# Substitutions in a minibinder against lactoylglutathione lyase

The starting design was a 66-residue minibinder modelled against lactoylglutathione lyase from Alphaproteobacteria.

Target sequence: MSIKAIGHVGICVSDMDRSIRFWQDGMGFEVLRQSEFHGRSWRRILELEELDLHTRIIRRDHMTLELLAFDKPGHVGSAERRPMNQLGFTHLAVWVRDIDAVAKRVVEYGGAIVEETRTRFDHPRLKGQWLICTDPDGVRVELVEYPDGEGILEPA

Starting binder sequence: DLELKVELVHDGKPVKIKVEIDDEDVIVDILYKGKKTTRKLPAKSEAAKELLEALRELFGEDLFDI

Predicted complex (target, then binder):
């Protein structure tokens, strides 16, 4: 197969320290590497006229993320969460054992809760609770709680 | 040209790597266990190719990925 592996998913962030506080300290990701990128070759790949890029490769379980902070030319856009039906990546799903405890950590570490999305299901084939929250930049994180082994995938 | 600075943990100890490549040279600085090592090689040389490949082997195949 010509594709060897999936490397990571990139997330542009407005403030690296704030994002690390959320993803590492709040969500349990581990920082594996930090990098700084400069020069014409990187500018060409990224289609930017100037570049001072700081990154962190972070990992938890089988998920590898790259946080990207563009000191130059600066980030664009806002921290408002995008419409769910806007084309592109929409969210990251996180399976949890205690959704209320995780929601509390989300807020403590700089995220936000979208309480109106809280949904409880008690059907023969689907039991559980779902809640959307966001990281500090409005990236959706879907918290998913299934009761005692039903529909739960164990983390690696 | 390109410049990359990397910090990571190798064998439980911090490593700092700086790579600079332009039309003339590949320059690699490594700070590891308190020791600073510098290599400067012609950009088109086989030695520069081998050095860059060794960095990827030691510190990650994705070392130069954004």
């Amino acid at each position: 197969m010509s594709i060897k592996a999936i490397g990571h998913v990139g997330i542009c962030v407005s403030d690296m320290d704030r994002s690390i506080r959320f993803w590492q300290d709040g969500m349990g990701f581990e920082v594996l590497r930090q990098s700084e990128f400069h020069g014409r070759s990187w500018r060409r790949i990224l289609e930017l006229e100037e570049l001072d890029l700081h990154t962190r490769i972070i990992r938890r379980d089988h998920m590898t993320l790259e946080l990207l902070a563009f000191d130059k030319p600066g980030h664009v856009g806002s921290a408002e969460r995008r419409p769910m039906n806007q084309l592109g990546f929409t969210h990251l799903a996180v399976w949890v054992r205690d959704i209320d405890a995780v929601a509390k950590r989300v807020v403590e570490y700089g995220g936000a809760i979208v309480e109106e999305t809280r949904t409880r299901f008690d059907h023969p084939r689907l039991k559980g609770q779902w809640l959307i929250c966001t990281d500090p930049d409005g990236v959706r994180v879907e918290l998913v709680e299934y009761p005692d082994g039903e529909g739960i995938l164990e983390p690696a | 040209d390109l410049e990359l600075k990397v910090e990571l943990v190798h064998d439980g100890k911090p490593v700092k790597i700086k790579v600079e490549i332009d039309d003339e040279d590949v320059i690699v600085d490594i700070l590891y266990k308190g020791k600073k090592t510098t290599r400067k090689l012609p950009a088109k040389s086989e030695a520069a190719k081998e050095l860059l490949e060794a960095l990827r082997e030691l510190f990650g195949e994705d070392l130069f990925d954004i």

The binder's first strand ran antiparallel to a target strand, with binder E3, K5 and E7 forming backbone hydrogen bonds to target H38, E36 and Q34, respectively. Binder L4 rested against target F37, while V6 and L8 lay against target R33. At the binder's N-terminus, D1 and L2 met the start of a target helix containing R40, S41 and W42.

The binder's C-terminal loop completed the interface. Its D62 formed a salt bridge with target R33, and its last residue, I66, sat in a hydrophobic patch made by target F37, W42 and L46.

All structures and binding effects described here are computed estimates that only experiments could confirm.

## Trial 1: L2D and D62G

The first trial combined L2D in the first strand with D62G in the C-terminal loop, and the variant was expected to be a stronger binder than the starting design.

Leucine had rested against target S41 and W42. Aspartate lay against target G39 and S41 and formed hydrogen bonds to the S41 side chain and the backbone of R40 and S41, while binder D1 lost hydrogen bonds to that region. The first turn of a helix has unpaired backbone NH groups, so a carboxylate plausibly served as a cap. At binder position 62, glycine gave up the salt bridge to target R33 but kept a backbone hydrogen bond to it.

This trial could not divide the credit between the substitutions. Both were carried forward into the current lead.

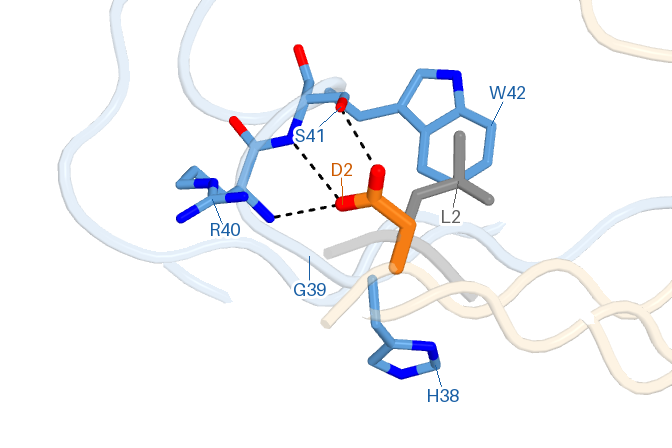
L2D beside target H38, G39, R40, S41 and W42, with the old side chain in gray, the new one in orange and target residues in blue. Each close-up shows one of several predicted models, with close polar atoms joined by dashes; a bond that most other predictions lack is treated as absent in the text.

## Trial 2: E7Q

With E7Q, in the first strand, expected binding was about the same as for the current lead. Glutamate had touched target Q34 and hydrogen-bonded to it through both side chain and backbone. Glutamine kept only the backbone pairing, which suggested that the side-chain contacts added little. The substitution was not kept.

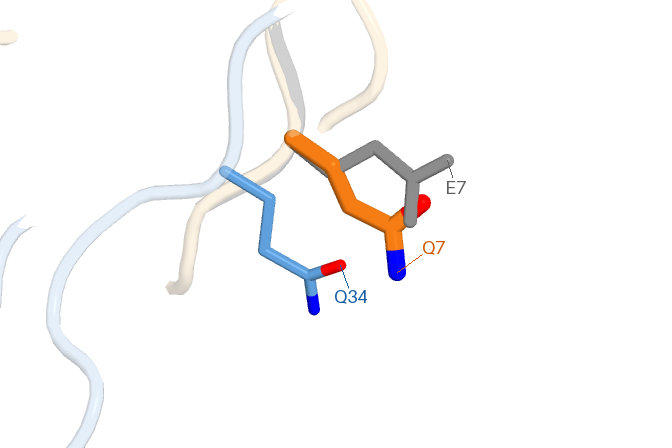
E7Q beside target Q34.

## Trial 3: D1Q and I66L

Changing both ends of the binder, through D1Q and I66L, left predicted binding essentially unchanged. In the current lead, D1 only grazed target H38, G39 and R40, and glutamine was similarly peripheral. Leucine at position 66 preserved the backbone hydrogen bond to target H8 and the contacts with target F37, W42 and L46, while exchanging target L53 for I45. The patch appeared to accept either aliphatic isomer. Neither substitution was adopted.

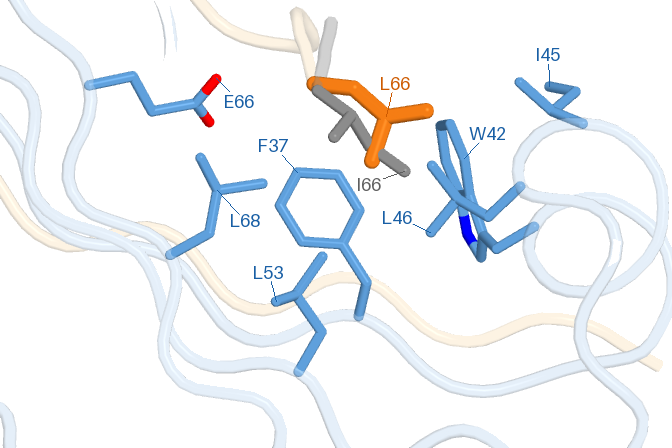
I66L among target F37, W42, I45, L46, L53, E66 and L68.

## Trial 4: D2L and E7Q

The variant carrying D2L and E7Q was expected to be a weaker binder than the current lead. The restored leucine touched target W42 but could not make aspartate's hydrogen bonds to the helix, and binder Q7 again kept only its backbone pairing with target Q34. Elsewhere, binder D1 and E3 regained hydrogen bonds to the helix, and binder I66 lost touch with target L53.

Because E7Q alone had been neutral, D2L was the likelier cause, in keeping with the capping interpretation. The variant was set aside.

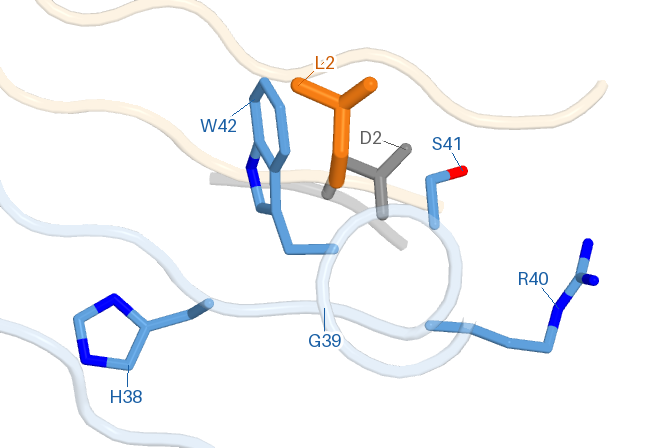
D2L beside target H38, G39, R40, S41 and W42.

## Trial 5: D2L and I66Y

Pairing D2L with I66Y gave what was expected to be a much weaker binder. The variant could not be placed reliably on the target, so its contacts were unknown. Leucine removed the carboxylate that had engaged target R40 and S41, and tyrosine may have been too bulky or polar for the patch that held binder I66. The decline exceeded that of trial 4, hinting that tyrosine contributed, although it was not tested alone. The current lead stood.

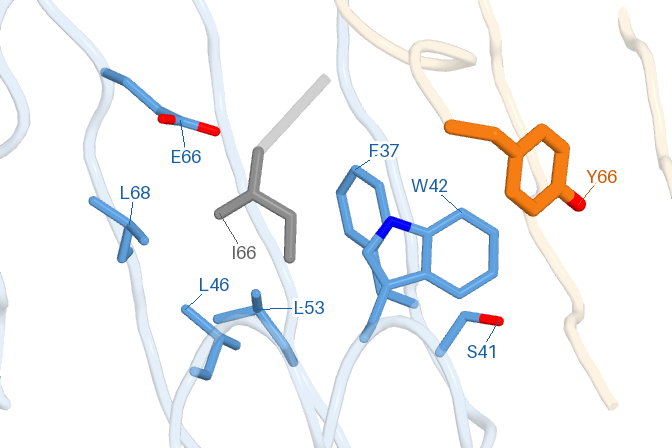
I66Y laid onto the earlier design's pose, with target F37, S41, W42, L46, L53, E66 and L68.

## Trial 6: L63S

After the single substitution L63S, in the C-terminal loop, the design was expected to be a far weaker binder. Both leucine and serine only brushed target R33, so the interface contacts did not explain the result. One possibility was that leucine held the loop against the body of the binder in a way that a small polar side chain could not. L63 was retained.

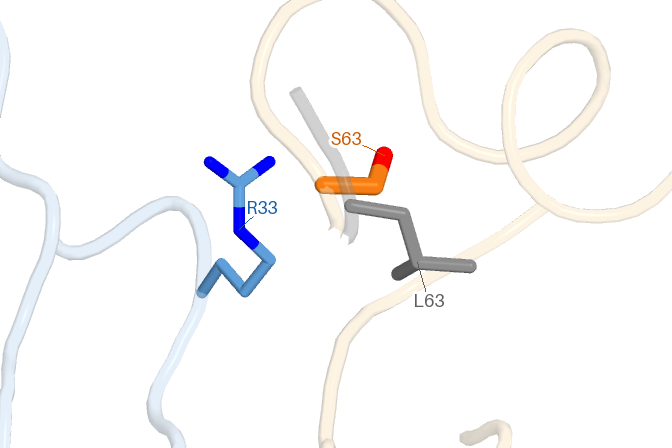
L63S near target R33.

## Trial 7: D1Q

On its own, D1Q made no appreciable difference to expected binding. Aspartate and glutamine alike made only glancing contact with target H38, G39 and R40. In agreement with trial 3, a negative side chain at the binder's first position seemed dispensable. The current lead was unchanged.

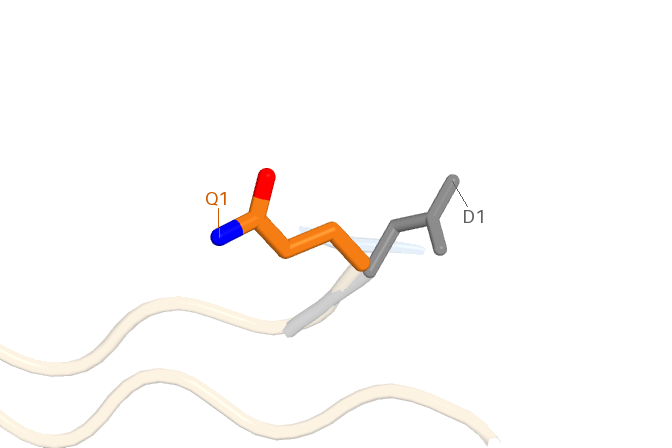
D1Q, with no target residue close enough to be drawn.

## Trial 8: K5A and L63W

K5A in the first strand was combined with L63W in the C-terminal loop, and the result was expected to be a much weaker binder. Alanine preserved the backbone pairing with target E36 but lost lysine's side-chain contact with that acidic residue. Binder E7 also ceased to rest against target Q34. Tryptophan, like leucine before it, scarcely reached target R33.

Removing a positive charge beside a glutamate could have been costly, as could replacing the leucine that had proved sensitive in trial 6. The effects could not be separated, and neither substitution was kept.

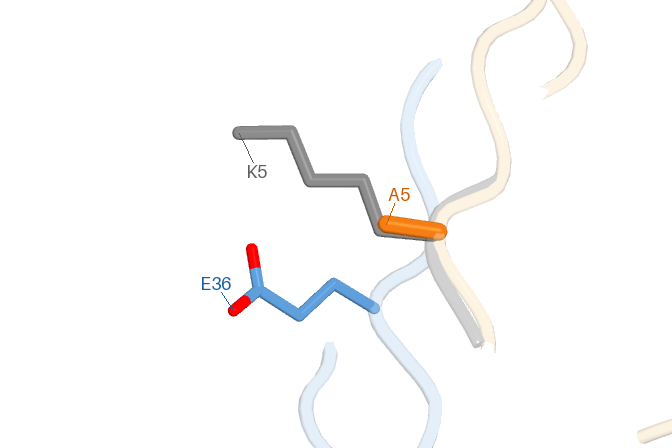
K5A beside target E36.

## Trial 9: D2M and L4N

With D2M and L4N, both in the first strand, a far weaker binder was expected. Methionine lay against target S41 and W42 without aspartate's hydrogen bonds, while binder D1 recovered its bonds to target R40 and S41. Asparagine kept leucine's contact with target F37 and also reached target W42, forming a hydrogen bond to it.

New hydrogen bonds therefore did not guarantee a better prediction. Loss of the helix cap, the cost of stripping water from an amide beside aromatic rings, or both may have outweighed them. The variant was discarded.

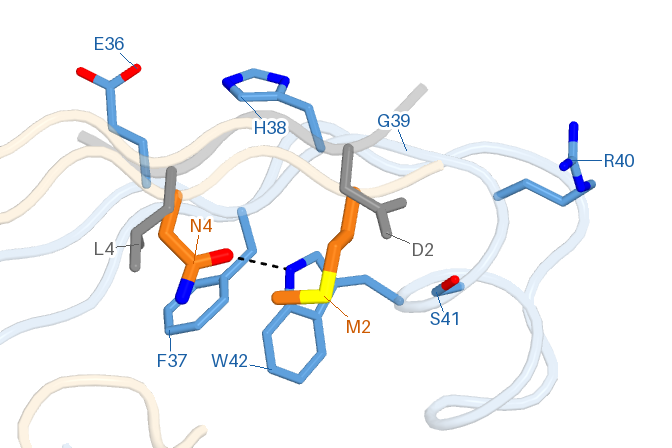
D2M and L4N with target E36, F37, H38, G39, R40, S41 and W42.

## Trial 10: D2F and E3S

The adjacent substitutions D2F and E3S were expected to yield a weaker binder. Phenylalanine leaned on target S41 and W42, much as methionine had. Serine maintained the backbone pairing with target H38, fitted more closely against that residue and added a backbone hydrogen bond to target W42. Binder D1 again recovered bonds to the helix, and binder I66 lost contact with target L53.

Although E3S could not be excluded as a cause, every hydrophobic replacement of D2 had accompanied a predicted decline. The current lead kept D2 and E3.

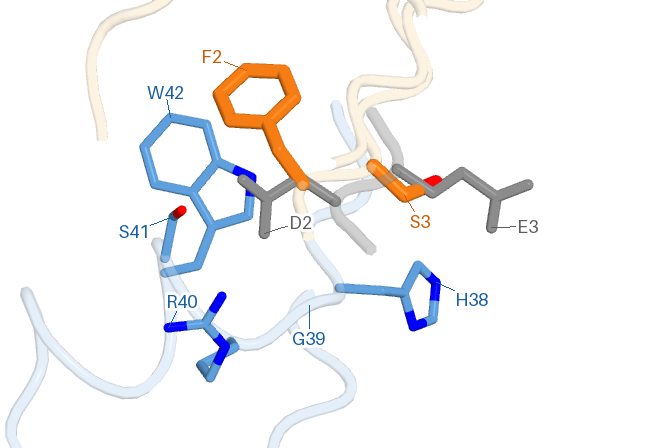
D2F and E3S with target H38, G39, R40, S41 and W42.

## Trial 11: I66V

Shortening the binder's last side chain with I66V produced a design expected to be a stronger binder. Valine kept the backbone hydrogen bond to target H8 and the contacts with target F37, W42 and L46, but no longer reached target L53. Nearby, the backbone of binder F64 gained a hydrogen bond to target W42.

Valine is β-branched like isoleucine but one carbon smaller, and it may have let the loop settle more favorably while still covering the patch. I66V joined L2D and D62G in the current lead.

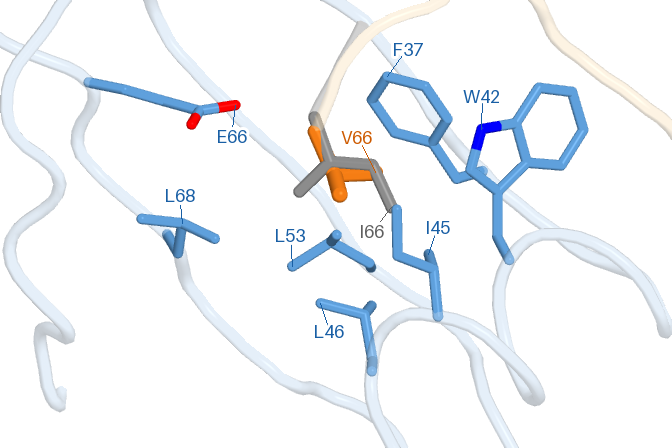
I66V among target F37, W42, I45, L46, L53, E66 and L68.

## Trial 12: V66N

At the same position, V66N was expected to make the design a much weaker binder. No dependable bound arrangement emerged, so new contacts could not be assigned. Asparagine is close to valine in size but polar, which suggested that the surface of target F37, W42 and L46 needed a nonpolar partner. V66 stayed.

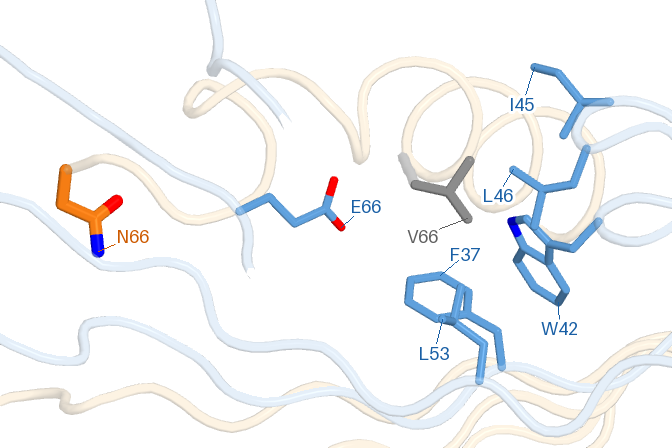
V66N laid onto the earlier design's pose, with target F37, W42, I45, L46, L53 and E66.

## Trial 13: D11E

The loop substitution D11E left the design level with the current lead in predicted binding. Neither residue made lasting contact with the target, so lengthening the side chain while keeping its charge presumably had little to act on. It was not carried forward.

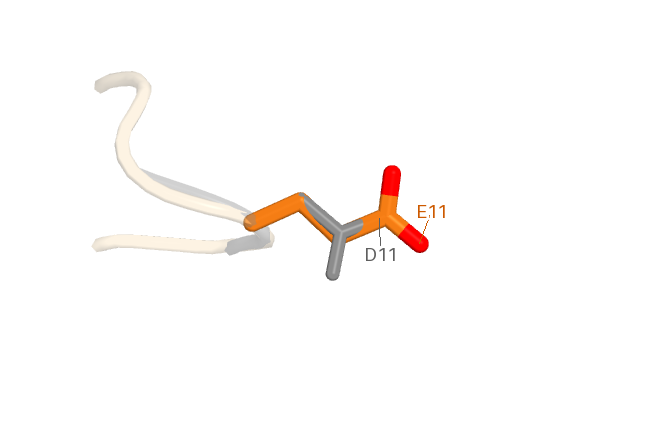
D11E, with no target residue near enough to be shown.

## Trial 14: E7Q

E7Q was tried in the design that now carried V66, and the variant was expected to bind about equally well. As in trial 2, glutamine lost the side-chain contacts with target Q34 and preserved the backbone pairing. Tolerance of this substitution thus survived the change at the C-terminus. The current lead retained E7.

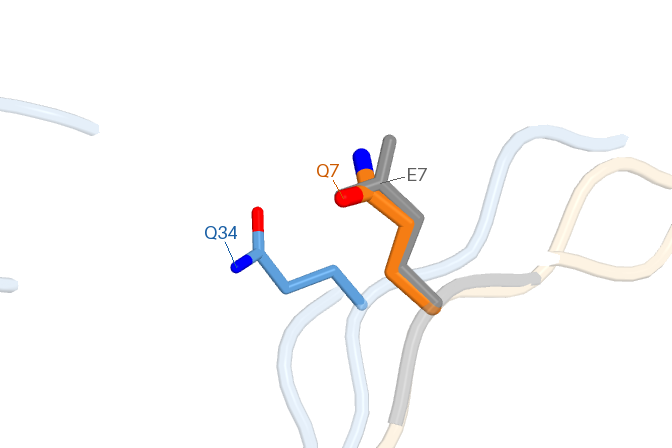
E7Q next to target Q34.

## Trial 15: V6S and E7H

Together, the first-strand substitutions V6S and E7H were expected to give a weaker binder. Valine had lain against target R33, whereas serine hydrogen-bonded to target S35 and the backbone of target Q34. Histidine kept backbone and side-chain hydrogen bonds to Q34 but lost glutamate's close packing. Binder L8 also parted from target R33, which instead gained contact and a hydrogen bond with binder F59.

Since position 7 had tolerated glutamine, lost nonpolar contact between the strand and the arginine was a plausible cause, though histidine might have contributed. Neither substitution was adopted.

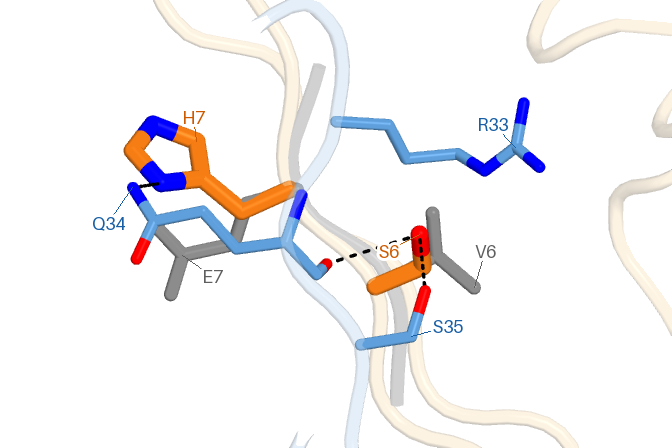
V6S and E7H with target R33, Q34 and S35.

## Trial 16: E7Q and D25A

Combining E7Q with D25A, in the binder's third strand, left expected binding about where it had been. Glutamine once more kept only the backbone pairing with target Q34, and neither residue at position 25 engaged the target consistently. A salt bridge between binder D23 and target R40 disappeared without evident cost. The current lead was retained.

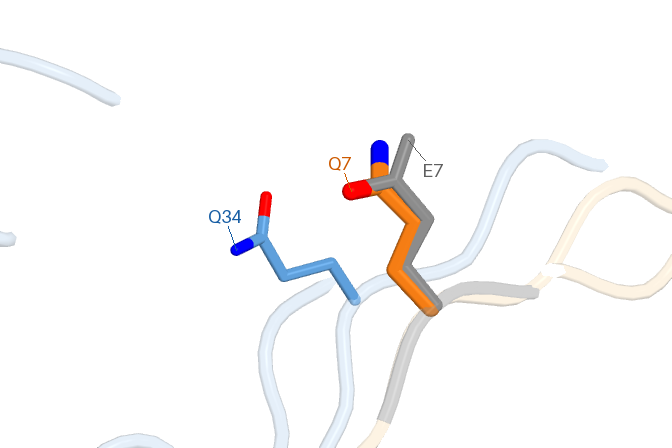
E7Q alongside target Q34.

## The final design

The best design came from trial 11 and carried L2D, D62G and I66V. It was expected to be a much stronger binder than the starting design, and its interface was predicted with confidence. The original strand pairing persisted, and the model also showed salt bridges from binder D23 to target R40 and from binder E61 to target K4.

Final binder sequence: DDELKVELVHDGKPVKIKVEIDDEDVIVDILYKGKKTTRKLPAKSEAAKELLEALRELFGEGLFDV

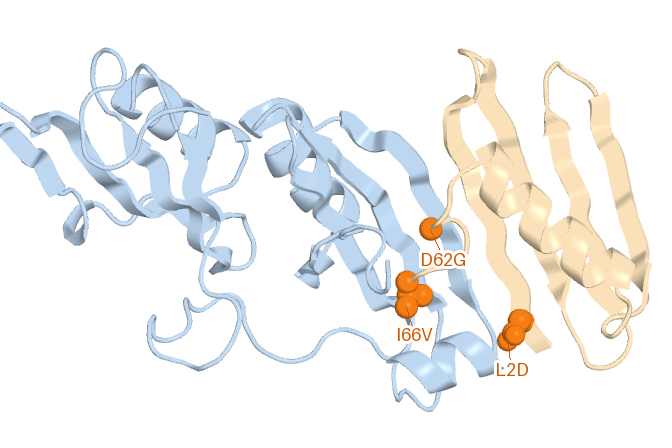
The whole final complex, with the target in pale blue, the binder in pale orange and the side chains that differ from the start as orange spheres.

## What this target wants from a binder

The predictions favored a strand that paired through binder positions 3, 5 and 7 with target H38, E36 and Q34. At binder position 2 they favored aspartate, apparently as a cap for the helix at target R40 and S41. At binder position 66 they favored a compact aliphatic side chain against target F37, W42 and L46, with valine ahead of isoleucine and leucine.

The better-predicted designs also kept binder L4 against target F37, K5 beside target E36 and V6 against target R33, although these positions were changed only in combinations. Binder L63 mattered despite minimal target contact. Binder positions 1 and 7 tolerated glutamine, positions 11 and 25 accepted the changes tried, and position 62 did not need its salt bridge.

The predictions argued most directly against serine at binder position 63 and asparagine at 66. On the evidence of paired substitutions, they also disfavored hydrophobic residues at position 2, polar residues at 4 and 6, alanine at 5, and large aromatic residues at 63 and 66.